Interviewer: The target is an excisionase-family DNA binding domain protein from Caldicellulosiruptor: MEKEVLNFEEAAEFLEISTKTLNQILKDEDMPARKIGREWRFSKHALLDWLGRGSSKDYFKNQTISRFEETRKGKTENLISHAKEILDTISREKSITIEDRKFDFPDNVEMEVKIKKRSDSIKFELEFEWQTDEKGEIESEE

The starting nanobody, numbered sequentially along its chain, is: QVQLVESGGGLVQAEGSLRLSCLVSGDFRSFLLIGWYRQAPGKQREFVARIDKFGALKYADSVRGRFTISKDNSKKTLYLQMGSLQPEDTAVYYCRLIKRDDYWGQGTQVTVSS

The predicted pose of the binder on its target:
């Protein structure tokens, strides 16, 4: 039972800042807000979008260290068959190879399935993600 | 209490490069926004670049493609890599950290000669 529309004090609490700081941000930044009479109104969804809440893959990273990709175009049934072969290989070998680089899958991963609708397109995404303690990619470790 | 100390400013010729640093003396991971502003003589302070709490980057249109903001959590340092510098980039550059409260550094002078 979450409130979607926030007043000034609720928005400051939501963002974990003081009301003085929120007032300064409203002057200095292009923060989504409406002033109705004497009272501010904020949308939680708009605030999170303004803060760059995109794919979870973007959290906690300033830069992509490396990118390894494969792109195919063609008939849907052939591409689905190719995707099945990739998943079968991962299941059998516990790894995937892209651009001649091998990446091992751990015993447990997080999987997301997403559908994104846009004005003239639909995107289906299947993502697997896991942490790597040994690579130093976790910036909270010192 | 949080302190911000900028460094790396100086005199550089047009088309040159500089890298600014901002050392943060406090918790560096828990913030809403961290970034750079600048103030040229006789002008109001203006936004340059920022990183938000989700790691998303934003740049002013005047610096997009020439400046790169980044940070190093282990060193508690915010960076601004400035390339293709022009005389209009001459300003005092300020580091800003927004946590519960709004913190500013003292600034570092960048002067670009033609």
């Amino acid at each position: 039972m979450e409130k979607e529309v926030l007043n000034f004090e609720e928005a400051a609490e939501f963002l974990e800042i003081s009301t003085k700081t929120l007032n300064q941000i409203l002057k200095d930044e292009d923060m989504p807000a409406r002033k109705i009479g004497r009272e501010w109104r904020f949308s939680k969804h708009a605030l999170l979008d303004w803060l760059g809440r995109g794919s979870s893959k973007d959290y906690f990273k300033n830069q992509t260290i490396s990118r390894f990709e494969e792109t195919r175009k063609g008939k849907t049934e052939n591409l689905i068959s190719h995707a099945k072969e990739i998943l079968d290989t991962i299941s059998r070998e516990k790894s995937i190879t892209i651009e001649d680089r091998k990446f091992d899958f751990p015993d447990n991963v997080e999987m997301e399935v997403k559908i994104k609708k846009r004005s003239d397109s639909i995107k289906f995404e299947l993502e697997f993600e896991w942490q790597t303690d040994e690579k130093g990619e976790i910036e909270s470790e010192e | 209490q949080v302190q911000l100390v900028e460094s790396g400013g100086g005199l550089v010729q047009a088309e040159g490069s500089l890298r600014l640093s901002c050392l943060v003396s406090g918790d560096f991971r828990s913030f809403l926004l961290i970034g750079w502003y600048r103030q040229a003589p006789g002008k109001q302070r203006e936004f340059v670049a920022r990183i938000d709490k989700f790691g998303a980057l934003k740049y002013a249109d005047s610096v997009r493609g020439r400046f790169t903001i980044s940070k190093d959590n282990s060193k508690k340092t915010l960076y601004l890599q400035m390339g293709s510098l022009q005389p209009e980039d001459t300003a005092v550059y300020y580091c800003r950290l927004i946590k519960r409260d709004d913190y500013w550094g003292q600034g570092t002078q960048v002067t670009v000669s033609s």

Designer: All structures and outcomes here come from prediction rather than measurement.

Interviewer: What happens with L32K in the binder's CDR1 and D101G in CDR3?

Designer: The design scores far below the starting sequence, which remains the parent. Binder L32 rests against target L15, I17 and L51, while D101 only grazes target S18 and T21. The mutant has no reliable placement on the target. Putting a charge into that hydrophobic patch is a plausible cause, though glycine may also loosen CDR3.

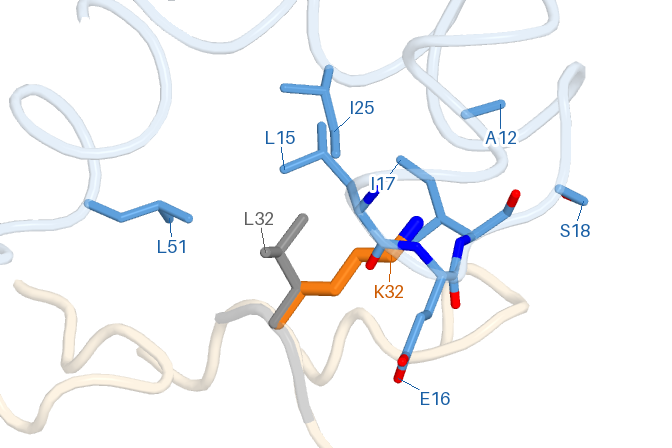
Overlay of L32K near target L15, I17 and L51, with the old side chain gray, the new one orange and target residues blue. In every panel, a dashed line is a polar contact in that particular model; the discussion ignores those that don't recur across predictions.

Interviewer: What about L33P in CDR1 with D52Y in CDR2?

Designer: That is a large predicted loss, so neither is kept. In the parent sequence, L33 lies against target W50, and D52 contacts target L51 and hydrogen-bonds to the backbone of target G52. No convincing complex emerges after the change. Proline could distort the binder's backbone, or tyrosine could crowd the site.

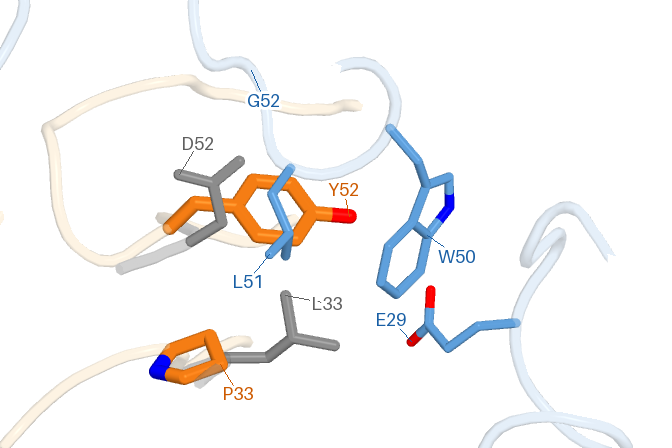
Overlay of D52Y and L33P near target E29, W50, L51 and G52.

Interviewer: And D52L and F54Y in CDR2, with D102N in CDR3?

Designer: This design scores above the parent sequence and replaces it. Binder L52 gives up the aspartate's hydrogen bond but packs against both W50 and L51 of the target, so a hydrophobic side chain seems to suit those neighbors. Y54 keeps the phenylalanine's contacts with target L51, G52 and R53, loses L48, and gains a backbone hydrogen bond with target L51. Position 102 still only skims target T21 and Q24.

Elsewhere, binder R50 gains a salt bridge to target D30, K58 reaches that same aspartate, and D101 hydrogen-bonds to target S18, while A56 leaves target G52. The credit cannot be assigned to any single mutation.

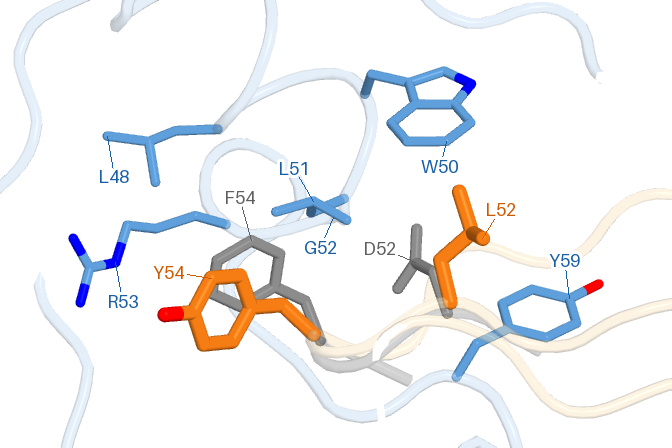
F54Y and D52L near target L48, W50, L51, G52 and R53.

Interviewer: How does G55D in CDR2 fare?

Designer: It scores about level with the parent sequence, so glycine stays. The backbone of G55 hydrogen-bonds to that of target L51. With aspartate, the binder shifts and only brushes that leucine. The contacts do not explain why losing the bond costs so little.

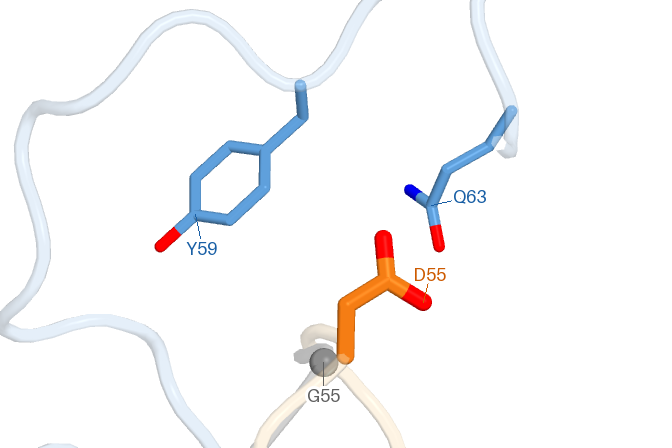
Overlay of G55D near target Y59 and Q63.

Interviewer: What comes of R29Y in CDR1, G55L in CDR2 and R96Y in CDR3?

Designer: The combination is computed to be strongly unfavorable and is dropped. Binder R29 has no consistent partner, G55 makes its backbone bond, and R96 forms salt bridges with target D28 and E29. The mutant's position is uncertain. Tyrosine cannot replace those charge pairs, which makes R96Y a likely contributor, although leucine at 55 could also interfere.

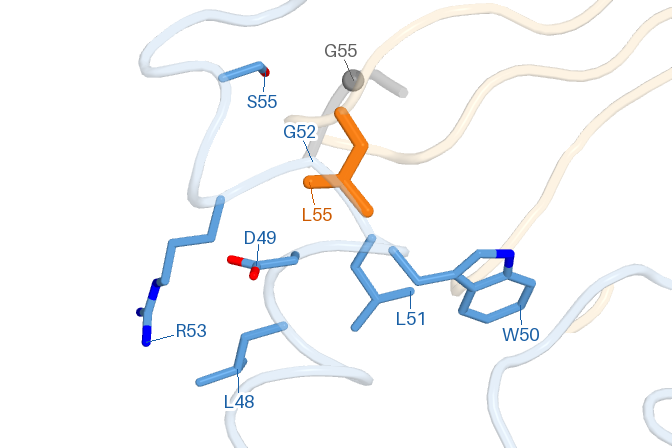
Overlay of G55L near target W50, L51, G52 and R53.

Interviewer: How about K53F in CDR2 with I98Y in CDR3?

Designer: The pair scores far below the parent sequence, which stands. Binder K53 hardly reaches target L51, whereas I98 sits against I25 on a target helix. With both aromatics present, the prediction finds no dependable arrangement. Tyrosine may fit poorly in the isoleucine's space, but the phenylalanine's effect is not separated from it.

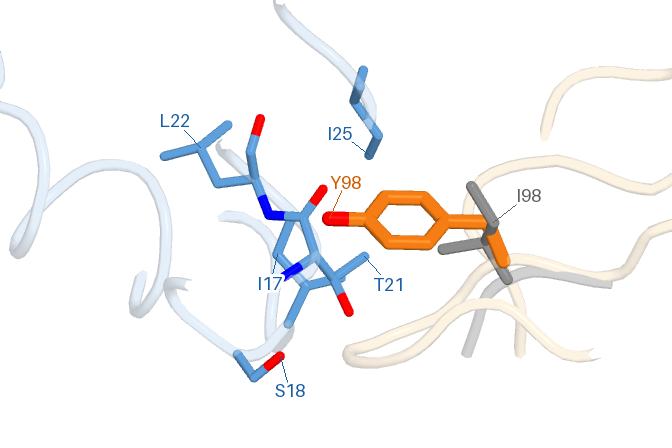
Overlay of I98Y near target I17, T21 and I25.

Interviewer: What do I51L in CDR2 and K99V in CDR3 do?

Designer: They bring a predicted gain, and both enter the parent sequence. Binder I51 touches target F60, but the leucine has no steady partner in this design. Position 99 stays at the fringe of target E16 and I17. As the binder repositions, N102 gains a backbone hydrogen bond to target T21, and R100 loses one of its hydrogen bonds to target S18. Neither new side chain makes a contact that explains the gain, so the effect may be indirect.

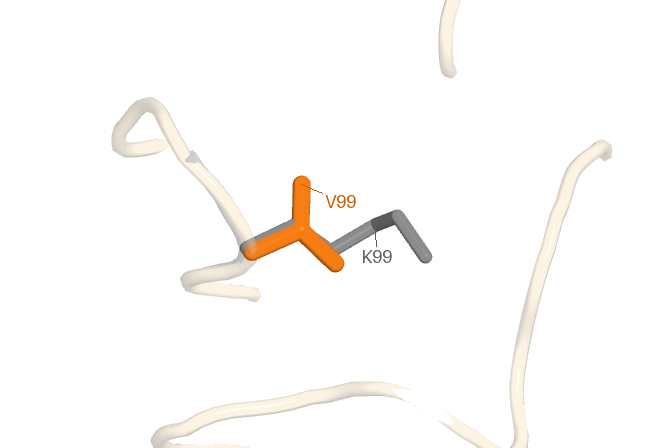
Overlay of the binder's K99V mutation.

Interviewer: And R50K in CDR2?

Designer: That is computed to be favorable, and it is carried forward. Lysine keeps both of the arginine's salt bridges, to target E29 and D30. The binder shifts, its framework residue Y37 now packs against target E29, and Y54 picks up target L48. Because this is a single mutation, the gain belongs to it. The smaller charged group probably lets neighboring residues settle closer while still complementing the acidic loop.

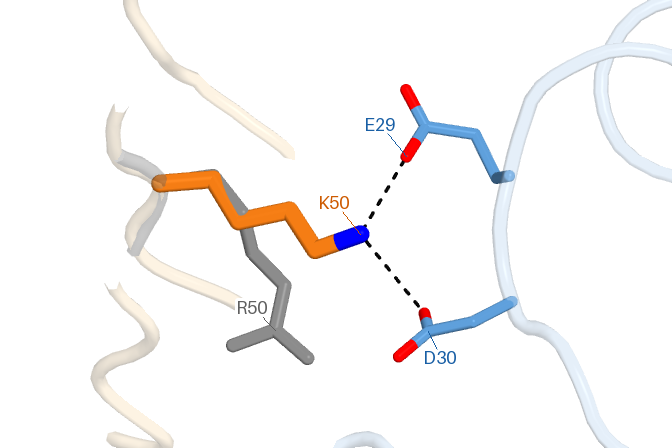
Overlay of R50K near target E29 and D30.

Interviewer: What is the result of R29S in CDR1 with Y54F and L57P in CDR2?

Designer: A large predicted loss leaves the parent sequence unchanged. Neither R29 nor L57 of the binder holds a regular contact. Y54 lies across target L48, L51, G52 and R53, and by now also hydrogen-bonds to R53. The mutant cannot be placed with confidence. Phenylalanine lacks the hydroxyl, but the starting design binds in the model with F54, so backbone disruption by proline is also a reasonable suspect.

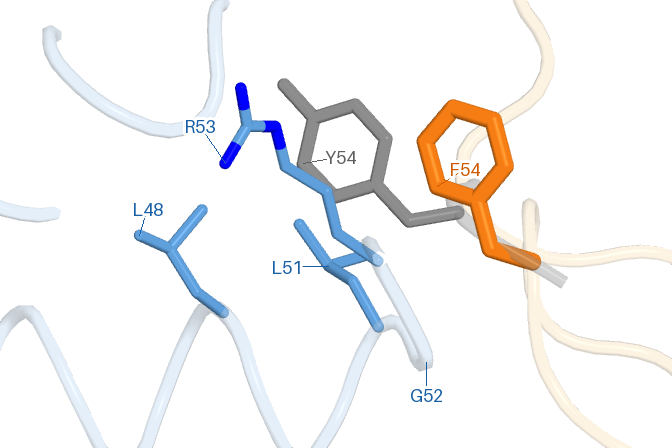
Y54F near target L48, L51, G52 and R53.

Interviewer: What about L32I, L52Y and I98Y, one in each CDR?

Designer: This design falls far below the parent sequence in score and is set aside. All three are packing positions: L32 against target L15, I17 and L51, L52 against target W50 and L51, and I98 against target T21 and I25. No trustworthy binding mode remains. Tyrosine at 52 and at 98 has each appeared in an earlier loss, which suggests limited room, though neither appears alone.

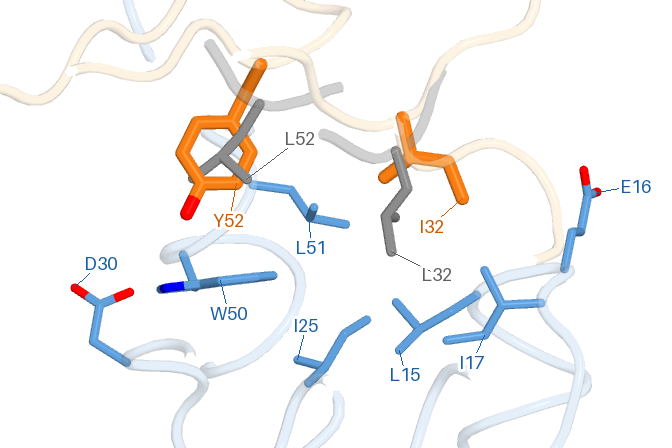
Overlay of L32I and L52Y near target L15, I17, W50 and L51.

Interviewer: How do R29P in CDR1, K53I in CDR2 and R100N in CDR3 turn out?

Designer: They are computed to be highly unfavorable, and none is retained. Binder R29 has no stable contact, and K53 only skirts target E16 and L51. R100 lies along target I17 and S18, with its backbone hydrogen-bonding to target S18 and T21. The mutant's placement is unresolved. Asparagine could in principle keep backbone bonds, but it offers less packing surface, and proline may reshape CDR1.

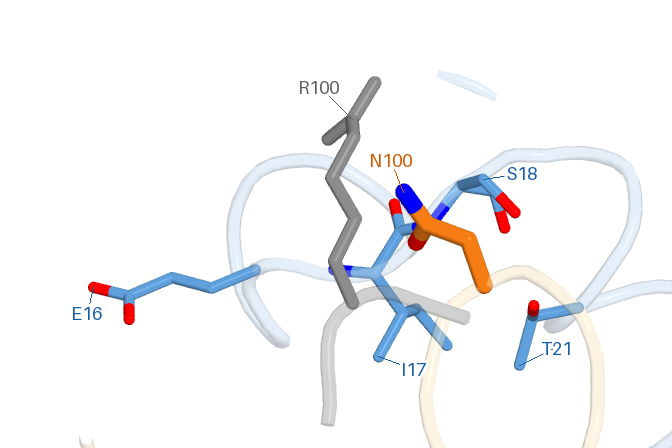
Overlay of R100N near target E16, I17, S18 and T21.

Interviewer: And A56Q in CDR2, with I98L and R100H in CDR3?

Designer: The predicted loss is large, so the parent sequence stays. Binder A56 shares a backbone hydrogen bond with target L51, while I98 and R100 together cover target I17, S18, T21 and I25. The prediction does not settle on a complex. Even leucine branches differently from isoleucine, and histidine lacks arginine's reach, so CDR3 may fit less well. Glutamine might also crowd the CDR2 turn.

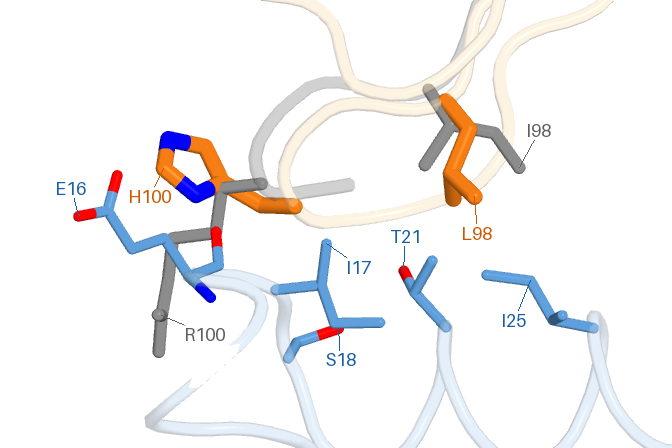
Overlay of R100H and I98L near target I17, S18, T21 and I25.

Interviewer: What follows from L52T and Y54F in CDR2, plus D101N in CDR3?

Designer: The design scores far below the parent sequence and is not adopted. Threonine offers less hydrophobic surface than L52 presents to target W50 and L51, phenylalanine removes the hydroxyl near target R53, and asparagine neutralizes D101, which hydrogen-bonds to target S18. There is no reliable docked structure to inspect. Several modest changes may be adding up.

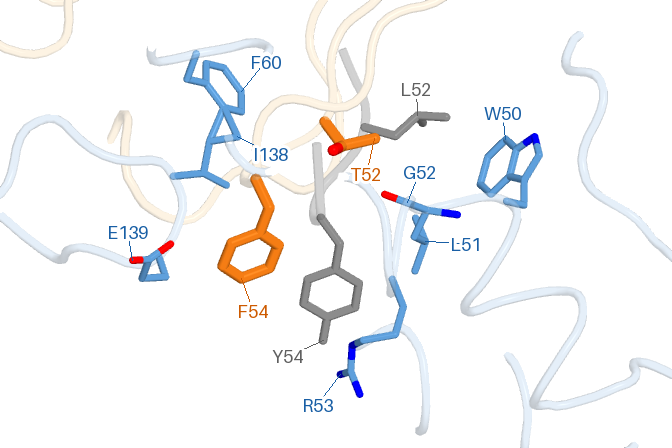
Overlay of Y54F and L52T near target W50, L51, G52 and R53.

Interviewer: How about Y54S and A56I in CDR2, with R100N in CDR3?

Designer: This is computed to be very unfavorable, and the parent sequence is kept. Serine removes the ring that covers target L48, L51, G52 and R53. Isoleucine adds bulk where A56 bonds to the target's backbone, and asparagine shortens the side chain beside target I17 and S18. The binder has no well-defined position, plausibly because two separate patches lose packing together.

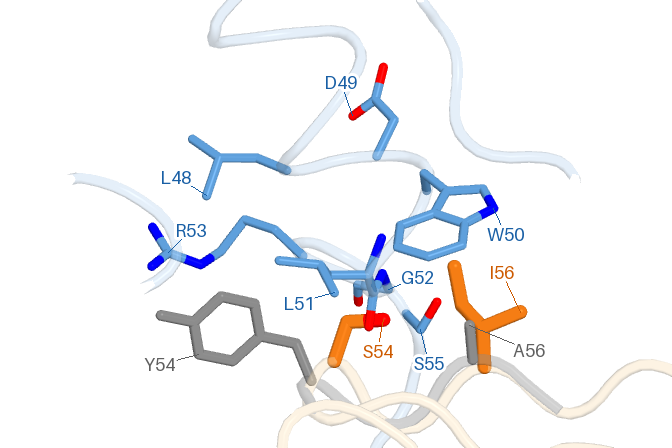
Overlay of Y54S and A56I near target L48, L51, G52 and R53.

Interviewer: What happens with Y54V and G55Y in CDR2, and I98V in CDR3?

Designer: They produce a large predicted loss and are left out. The binder adopts a shifted position. V54 keeps the backbone bond with target L51 and touches target L51 and G52, but loses L48 and R53. Y55 hydrogen-bonds to target E129 instead of L51. V98 only grazes target I17, T21 and I25, and binder L32 loses target L15. The new hydrogen bond apparently does not make up for thinner packing.

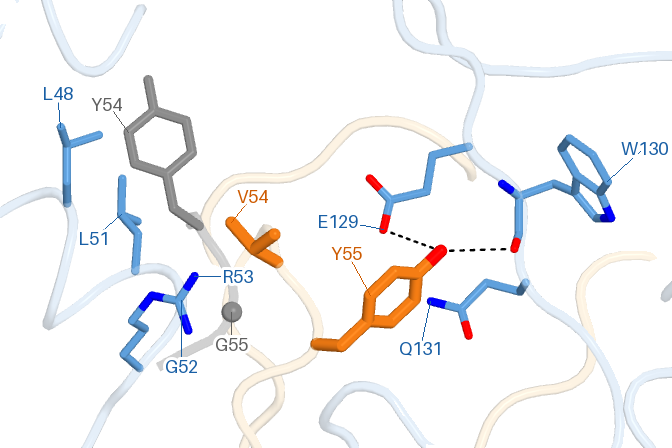
Y54V and G55Y near target L48, L51, G52, R53 and E129.

Interviewer: Which design is best overall?

Designer: The one carrying R50K, I51L, D52L, F54Y, K99V and D102N scores far above the start, with a confidently predicted interface: QVQLVESGGGLVQAEGSLRLSCLVSGDFRSFLLIGWYRQAPGKQREFVAKLLKYGALKYADSVRGRFTISKDNSKKTLYLQMGSLQPEDTAVYYCRLIVRDNYWGQGTQVTVSS

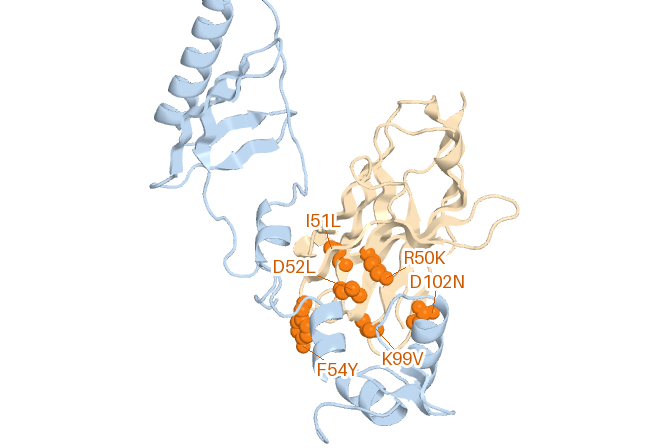
The whole final complex, with the target pale blue, the binder pale orange and side chains that differ from the start as orange spheres.

Interviewer: What does this target want from a binder?

Designer: The predictions favor hydrophobic packing flanked by positive charge. Leucines at binder 32 and 52 cover target L15, I17, W50 and L51, and isoleucine at 98 meets target T21 and I25. Tyrosine at 54 spans target L48, L51, G52 and R53, while binder 54 to 56 make backbone bonds with target L51.

The target's acidic D28, E29 and D30 pair with binder K50, K58 and R96, with lysine preferred over arginine at 50 and Y37 supporting target E29. In CDR3, the long R100 lies against target I17 and S18, and it joins D101 and N102 in hydrogen-bonding along target S18, T21 and Q24.

The predictions disfavor designs that put charge at 32, remove it at 96, place tyrosine at 52 or 98, shrink 54 or 100, or introduce proline into CDR1 or CDR2. Each of those changes comes with other mutations, so these cautions are less certain than the preference for lysine at 50.